Target, a nucleotidyltransferase domain-containing protein from Mucilaginibacter: MDAIVADNLEEIKLLMQKHGVVKASLFGSAAKDTMTAESDVDFLVNFDSGLSIAEYGDNYFELIYALENLLQREVEIIAEKTLSNPYLIESINNSKVSLL

Starting nanobody (VHH): QVQLVESGGGLVQAGGSLRLSCAASGNLSSLRVVGWYRQTPGSQRELVATINIYGGGDAGNTNYVDSVKGRFTISGDNAKNTVYLQMSSLKPEDTAVYYCNLLDLDFDTGYQNRYWGQGTQVTVSS

Predicted starting complex, target first:
Amino acid sequence: MDAIVADNLEEIKLLMQKHGVVKASLFGSAAKDTMTAESDVDFLVNFDSGLSIAEYGDNYFELIYALENLLQREVEIIAEKTLSNPYLIESINNSKVSLL
Amino acid sequence: QVQLVESGGGLVQAGGSLRLSCAASGNLSSLRVVGWYRQTPGSQRELVATINIYGGGDAGNTNYVDSVKGRFTISGDNAKNTVYLQMSSLKPEDTAVYYCNLLDLDFDTGYQNRYWGQGTQVTVSS
Repeated sequence: MDAIVADNLEEIKLLMQKHGVVKASLFGSAAKDTMTAESDVDFLVNFDSGLSIAEYGDNYFELIYALENLLQREVEIIAEKTLSNPYLIESINNSKVSLL
Repeated sequence: QVQLVESGGGLVQAGGSLRLSCAASGNLSSLRVVGWYRQTPGSQRELVATINIYGGGDAGNTNYVDSVKGRFTISGDNAKNTVYLQMSSLKPEDTAVYYCNLLDLDFDTGYQNRYWGQGTQVTVSS
């Protein structure tokens, strides 16, 4: 786990919980400790199933911007329930680290 | 592919107003966020304002950083796929290159796609 995530882990958890995330994992270069200065930080998340579509959209995009502000780099969030690509699923499972 | 074209930048005196436009073209998904960022030389890009856009043409919530609340207004014209940043009561510290950013959620793959404009210069003279 890259230091940018480890050093901010408690704030990351609080932001995720505030925005309706019930499960989260880190994956990609930040999880594999292979980040460069231009690397995104990649999270796999599950949102509360009770959210309306407007709440889901608001929470999804507000969480991205809050995490980008915290981490000072681009953040990608993938909602686990929308995954269908088997190659992406395999890649994520090979690197993911549970956060929440 | 999505393309973003910013316009409306320029030179203005302190206390003045400018309206920035960000026109999006291409294949857009039903959930997206348009944001305005600004950057001065030697600094990181700073988020300024966002507007959430839902399928069916609904415009959703707006958000602003504290330094621009009450002075800047983000709005959208979903029929034109265009987002505006109305900037009022401009200060010299608002001088920056302003970038339009589109975050586009692809429900089929679960990926987000991010697109940037090339930027428009805003210069506020005292």

The site centered on a target helix carrying Tyr56, Tyr60, Phe61 and Tyr65, an aromatic face covered by the binder's Leu31 and Val33 (CDR1) and Leu103, Leu105 and Phe107 (CDR3). Acidic residues flanked it. Target Asp58 accepted hydrogen bonds from binder Asn52, Tyr54 and Asn61, while target Glu68 and Glu74 formed salt bridges with binder Arg114.

Numbering runs sequentially along each chain, with no antibody scheme. All structures and binding changes here were computed, and none was confirmed by measurement. Each variant was made from the incumbent, meaning the best design up to that point.

The first variant changed the binder's CDR3, Gly110 to Ser and Tyr111 to Pro. The glycine had grazed target Tyr60, Ile77 through Ala79, and Thr82, and the tyrosine had rested on target Leu88. Checked in silico, it looked like a downgrade. No reliable pose emerged, perhaps because both mutations restricted the shapes the loop could adopt.

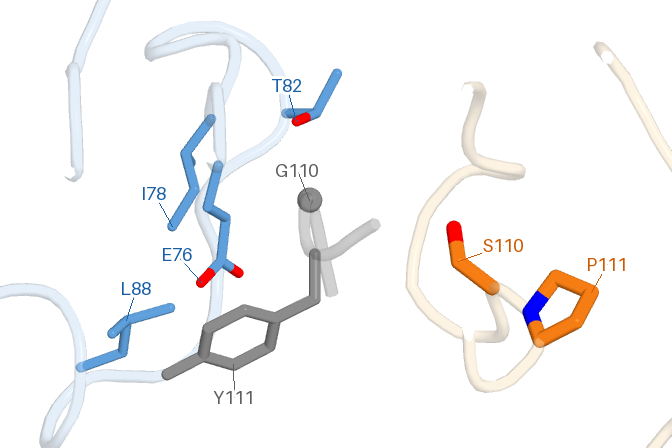
Gly110 to Ser and Tyr111 to Pro laid onto the earlier pose, with old side chains gray, new ones orange, and target Glu76, Ile78, Thr82 and Leu88 blue. Each close-up shows one of several predicted models, with close polar atoms joined by dashes; the description keeps to bonds found in a majority of the models.

Next came Leu103 to Phe with Phe107 to Tyr, also in CDR3. The leucine had lain against target Phe61 and Tyr65, the phenylalanine against target Tyr56. In predicted binding, the variant had a large advantage and became the incumbent. Binder Phe103 met target Phe61 and Ile64, and binder Tyr107 kept target Tyr56 while adding Ile53. Better coverage of the helix probably outweighed losses elsewhere, including binder Tyr111's contact with target Leu88, though neither mutation can be credited alone.

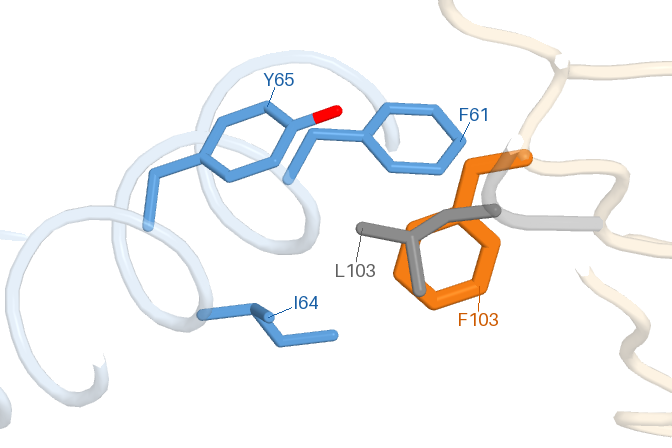
Leu103 to Phe beside target Phe61, Ile64 and Tyr65.

Val33 to Pro altered a CDR1 residue that touched target Phe61 and Tyr65. With this mutation, the complex was predicted to form far less readily, and it had no convincing pose. Proline lacks a backbone NH and constrains the chain, so it may have distorted the end of CDR1.

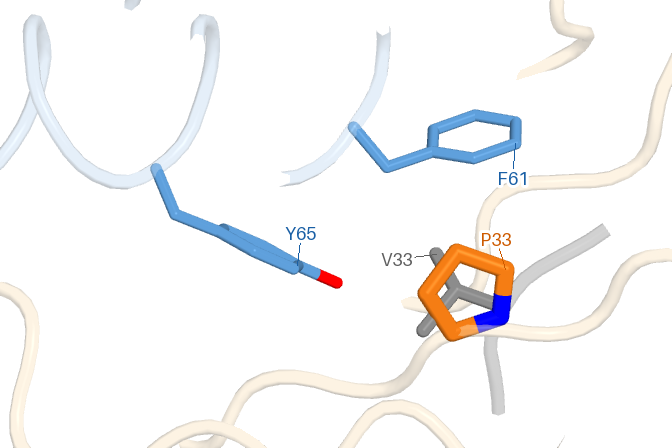
Val33 to Pro near target Phe61 and Tyr65.

Binder Phe103 to Leu was paired with Leu105 to Gly. The phenylalanine had contacted target Phe61 and Ile64, the leucine target Tyr60 and Phe61. In silico this looked like a major downgrade, with no dependable placement on the target. Both mutations removed nonpolar bulk, which likely left the middle of the aromatic face poorly covered.

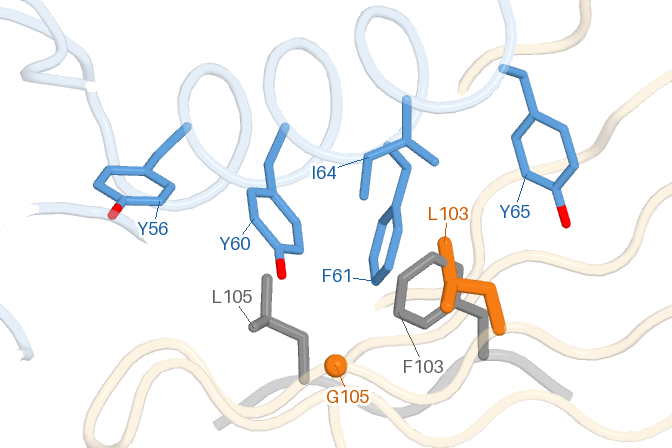
Phe103 to Leu and Leu105 to Gly opposite target Tyr56, Tyr60, Phe61, Ile64 and Tyr65.

Tyr111 to Glu changed a CDR3 residue that by now had no consistent target contact. The predicted advantage went to the incumbent. Glutamate found no partner either, so contacts do not explain the result, although adding negative charge near an acidic site is one possible cause.

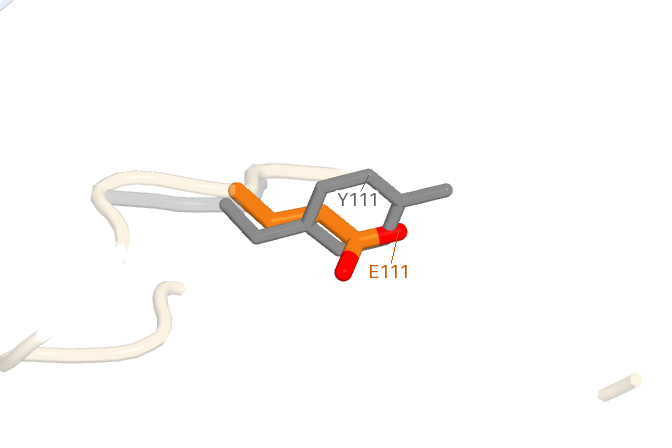
Tyr111 to Glu, with no target residue close enough to draw.

Val33 to Ala revisited the CDR1 position facing target Phe61 and Tyr65. The complex was expected to form more readily, and the mutation was carried forward. Alanine kept both contacts. Binder Leu47 regained target Tyr65 and binder Asn52 gained a hydrogen bond to target Glu62, while binder Arg114 lost its bond to the target's Val75 backbone. A smaller side chain with an ordinary backbone may have let the neighboring surface settle closer.

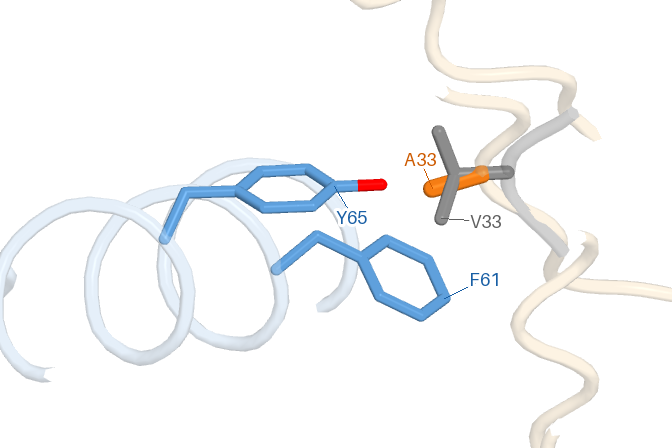
Val33 to Ala near target Phe61 and Tyr65.

In CDR3, Gln112 to Leu replaced a side chain that hydrogen-bonded to target Tyr60 and the backbone of target Ile77. The computational check showed a large downgrade. The binder took a different pose, with the leucine against target Tyr56, Tyr60 and Phe61. Swapping the polar anchor for a greasy side chain may have drawn the loop onto surface that other binder residues had covered.

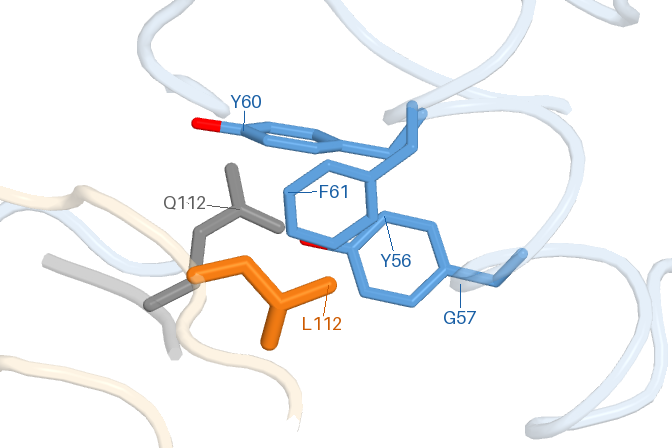
Gln112 to Leu by target Tyr56, Gly57, Tyr60 and Phe61, with the old binder laid onto the new pose.

Another variant combined binder Tyr107 to Phe with Gln112 to Met. The tyrosine had touched target Ile53 and Tyr56 and hydrogen-bonded to target Lys81, while the glutamine had bonded to target Tyr60 and Ile77. Modelled binding favored the incumbent. In a changed pose, the methionine lay across target Tyr56, Gly57, Tyr60 and Phe61, and the phenylalanine moved to target Thr82 and Ser84. Methionine seemed to behave like leucine, though the lost hydroxyl could also have mattered.

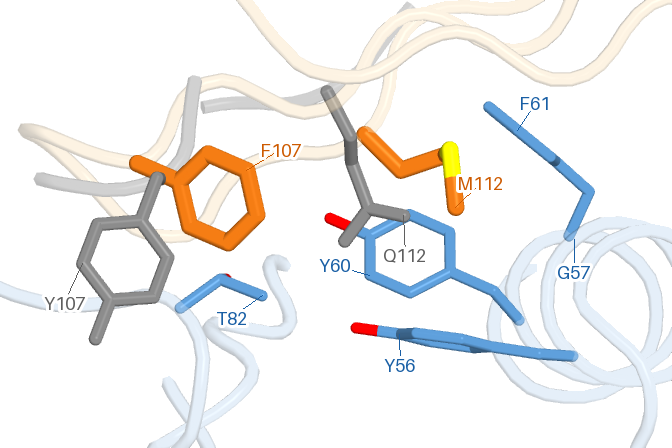
Gln112 to Met and Tyr107 to Phe by target Tyr56, Tyr60, Phe61 and Thr82, with the old binder laid onto the new pose.

Thr109 to Arg then accompanied Gln112 to Val in CDR3. The threonine had only brushed target Thr82, and the glutamine had the same bonds to target Tyr60 and Ile77. With both mutations the complex was predicted to form more readily, making this the incumbent. Arginine still just skimmed target Thr82, while valine sat against target Tyr60 and Ile64. The backbone of binder Gly110 gained hydrogen bonds to target Tyr60, Ala79 and Thr82, although binder Leu31 and Tyr107 lost some packing. The pair probably seated the loop better.

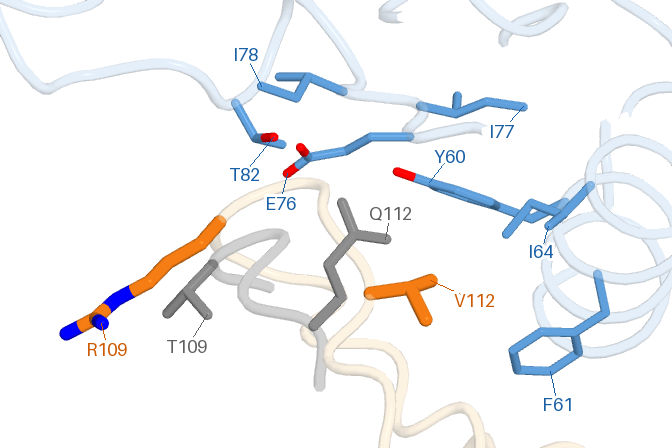
Gln112 to Val and Thr109 to Arg with target Tyr60, Phe61, Ile64, Ile77 and Thr82.

Binder Leu31 to Ile was tried with Arg109 to Ser. The leucine had leaned on target Ile53, and the arginine had grazed target Thr82. Run in silico, the pair looked like a downgrade. The pose changed, leaving isoleucine without a stable contact and serine faintly touching target Ile78, Leu83 and Leu88. Either mutation could have been responsible.

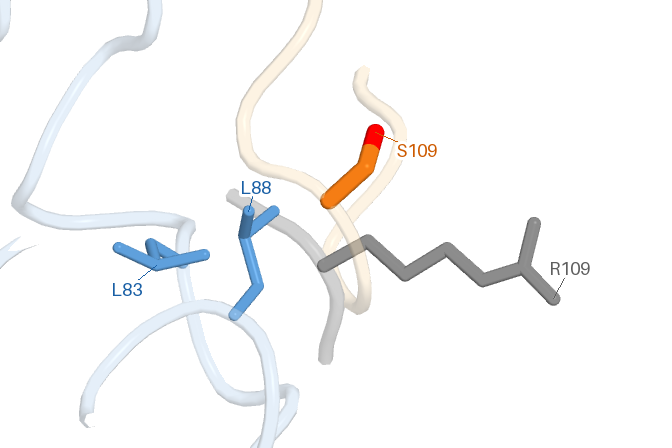
Arg109 to Ser near target Leu83 and Leu88, with the old binder laid onto the new pose.

The next pair was Asp58 to Tyr in the binder's CDR2 and Val112 to Leu in its CDR3. The aspartate had no regular partner, whereas the valine had contacted target Tyr60 and Ile64. The incumbent held a large predicted advantage. Tyrosine found no partner, and leucine lay on target Tyr56, Tyr60 and Phe61 in another pose. The resemblance to the earlier leucine at this position made it the likelier cause.

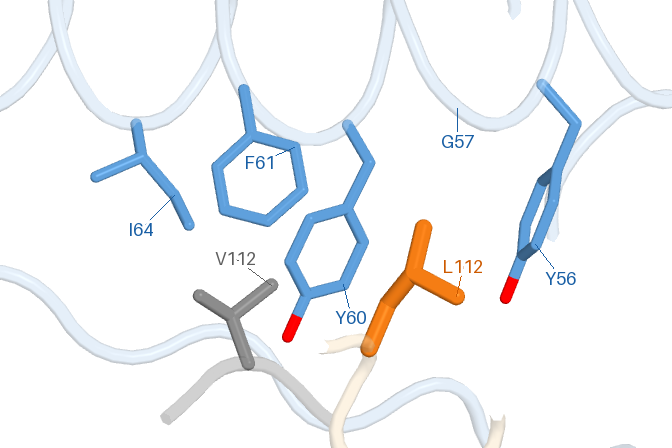
Val112 to Leu with target Tyr56, Gly57, Tyr60, Phe61 and Ile64.

Binder Leu31 to Ile was also combined with Val112 to Leu, replacing the leucine on target Ile53 and the valine on target Tyr60 and Ile64. This complex was expected to form less readily. The binder was repositioned, with isoleucine making no lasting contact and the new leucine on target Tyr60 and Phe61. Once more, the longer side chain appeared unable to use valine's spot by target Ile64.

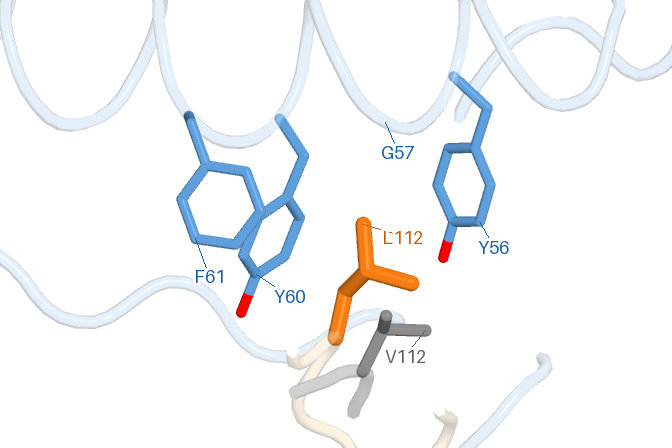
Val112 to Leu by target Tyr56, Gly57, Tyr60 and Phe61, with the old binder laid onto the new pose.

Arg109 to Ser with Val112 to Leu changed the CDR3 arginine near target Thr82 and the valine against target Tyr60 and Ile64. Computationally, it looked like a steep downgrade. In an altered pose, serine skimmed target Ile78, Leu83 and Leu88, and leucine covered target Tyr56, Tyr60 and Phe61. The loop had probably lost its seating, though the two effects could not be separated.

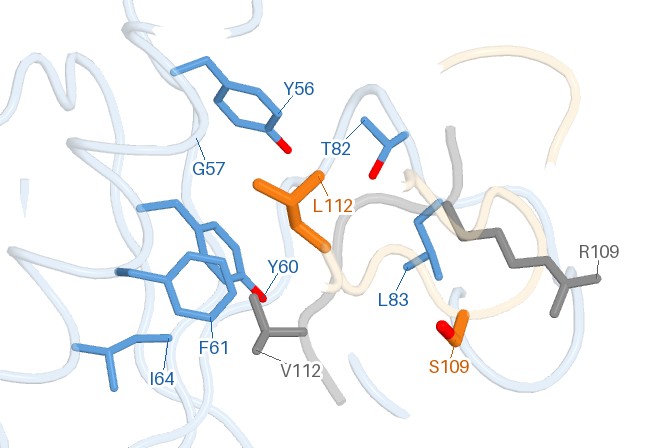
Val112 to Leu and Arg109 to Ser with target Tyr56, Tyr60, Phe61, Ile64, Thr82 and Leu83.

Val34 to Pro in CDR1 came with Leu105 to Phe in CDR3. The valine had marginal contact with target Tyr65, and the leucine had nestled among target Tyr56, Tyr60 and Phe61. Predicted binding favored the incumbent by a wide margin, and no trustworthy pose was found. Proline may have disrupted the backbone, phenylalanine may have crowded the aromatic cluster, or both.

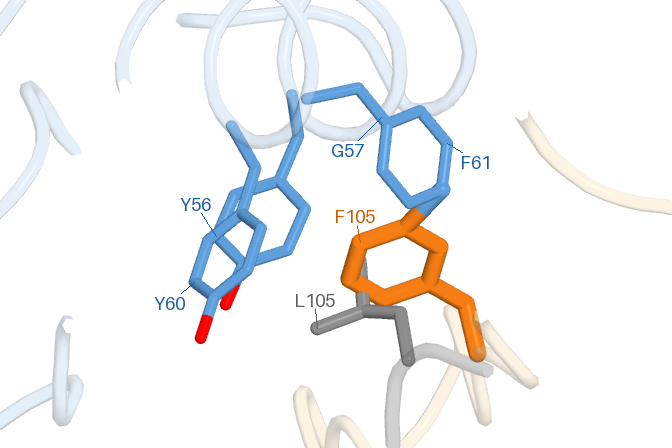
Leu105 to Phe facing target Tyr56, Gly57, Tyr60 and Phe61.

Binder Val112 to Leu was then made alone, at the contact with target Tyr60 and Ile64. The complex was predicted to form far less readily. Leucine lay against target Gly57, Tyr60 and Phe61 in a different pose, so one extra methylene was enough to rearrange the model. The spot seemed to suit a short, beta-branched side chain, with longer hydrophobic ones favoring a poorer arrangement.

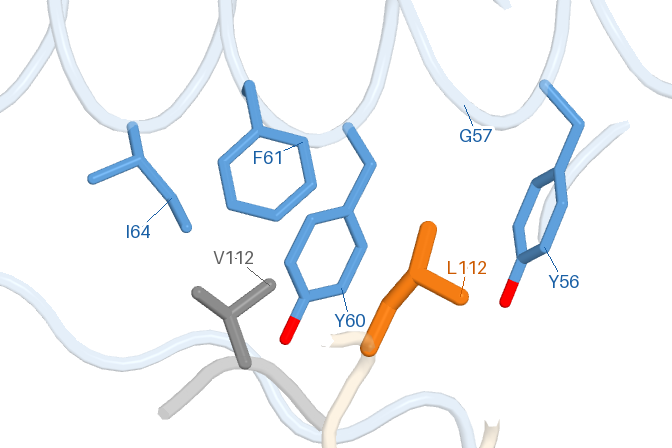
Val112 to Leu beside target Tyr56, Gly57, Tyr60, Phe61 and Ile64.

Ser30 to Asn changed a CDR1 residue with no persistent target contact. Checked in silico, it looked like a wash, and the incumbent stayed. Asparagine did not engage the target either, as might be expected for a mild polar swap outside the interface.

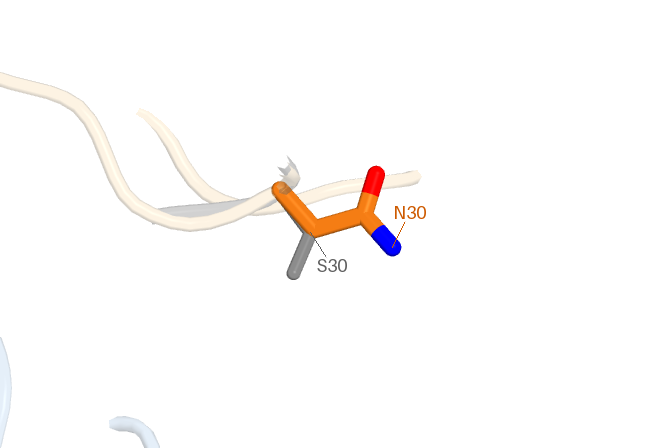
Ser30 to Asn, with no target residue near enough to show.

Phe103 to Tyr and Arg114 to Tyr were made together in CDR3. The phenylalanine had contacted target Phe61, Ile64 and Tyr65, and the arginine had formed salt bridges with target Glu68 and Glu74. The computed advantage lay heavily with the incumbent, and the variant could not be placed with confidence. Losing the charge pairing and pushing a hydroxyl into a nonpolar patch are both plausible reasons.

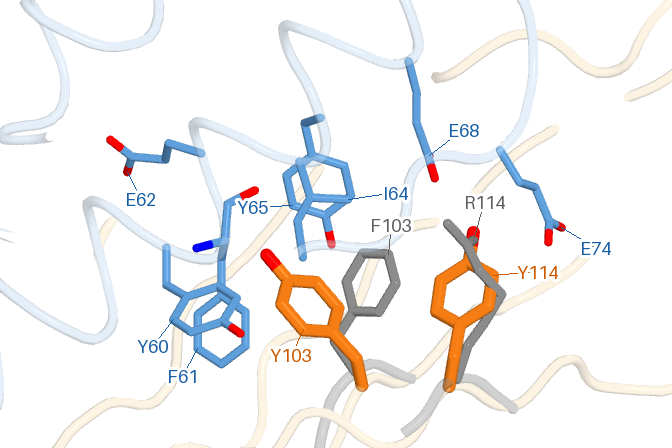
Arg114 to Tyr and Phe103 to Tyr laid onto the earlier pose, by target Phe61, Ile64, Tyr65, Glu68 and Glu74.

Binder Ala33 to Arg was paired with Gly110 to Tyr. The alanine had touched target Phe61 and Tyr65, and the glycine's backbone had bonded to target Tyr60, Ala79 and Thr82. The modelled complex was expected to form less readily. Arginine kept only target Phe61. Tyrosine packed against target Ala79, Thr82 and Leu83 but lacked the backbone bond to Thr82. Binder Thr50 also lost target Tyr65, and binder Asn52 and Asn61 lost target Glu62, suggesting that added bulk pushed that side of the interface apart.

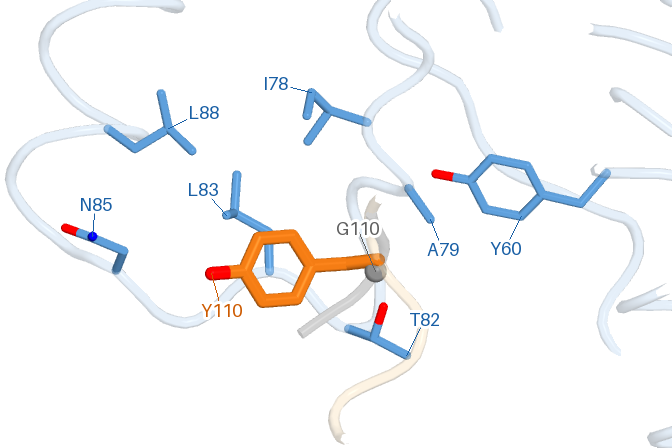
Gly110 to Tyr among target Tyr60, Ile78, Ala79, Thr82 and Leu83.

Arg109 to Ser was tested by itself, replacing the CDR3 residue that lightly touched target Thr82. In silico it looked like a downgrade. Serine grazed target Ile78, Thr82, Leu83 and Leu88, and the pose shifted, moving binder Ala33 from target Phe61 and Tyr65 to target Ile53. Arginine's slight contact does not explain this, but its charge may have helped orient the binder on an acidic surface.

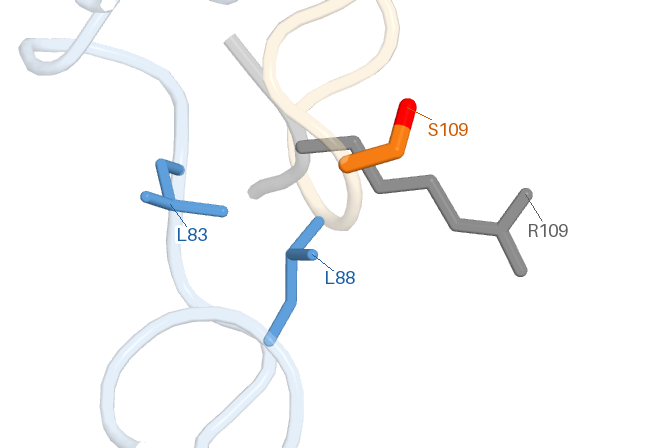
Arg109 to Ser beside target Leu83 and Leu88, with the old binder laid onto the new pose.

The best design overall carried Val33 to Ala, Leu103 to Phe, Phe107 to Tyr, Thr109 to Arg and Gln112 to Val. It had a confidently modelled interface and was predicted to bind far better than the start.

Final nanobody: QVQLVESGGGLVQAGGSLRLSCAASGNLSSLRAVGWYRQTPGSQRELVATINIYGGGDAGNTNYVDSVKGRFTISGDNAKNTVYLQMSSLKPEDTAVYYCNLFDLDYDRGYVNRYWGQGTQVTVSS

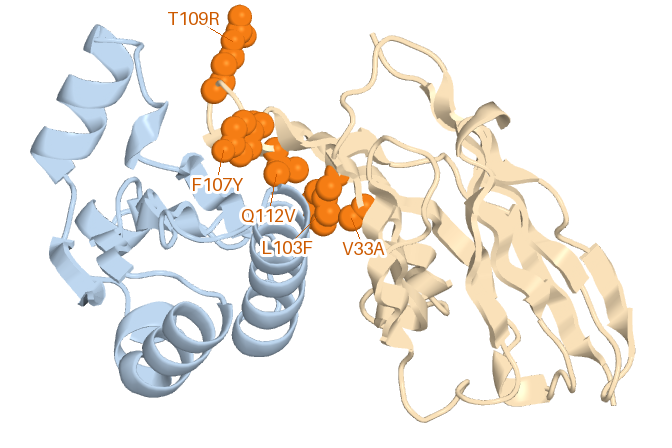
The whole final complex, with the target pale blue, the binder pale orange and side chains that differ from the start as orange spheres.

For this target, the predictions favor a closely fitted nonpolar surface over its Tyr56, Tyr60, Phe61, Ile64 and Tyr65. On the binder, that meant aromatic Phe103 and Tyr107, which arrived together, aliphatic Leu105, small Ala33 and compact Val112.

Around that core, they favor polar partners. Binder Asn52, Tyr54 and Asn61 supplied hydrogen bonds to the patch formed by target Asp58 and Glu62, binder Arg114 paired with target Glu68 and Glu74, and the backbone of binder Gly110 bonded to target Tyr60, Ala79 and Thr82. Arginine was preferred to serine at binder position 109 despite having little direct contact.

The clearest things to avoid in the binder, each predicted to weaken binding on its own, are leucine at 112, proline at 33, glutamate at 111 and serine at 109. Paired mutations also argue, less decisively, against other prolines in these loops, shrinking the side chains at 103 and 105, enlarging those at 33 and 110, and removing the charge at 114.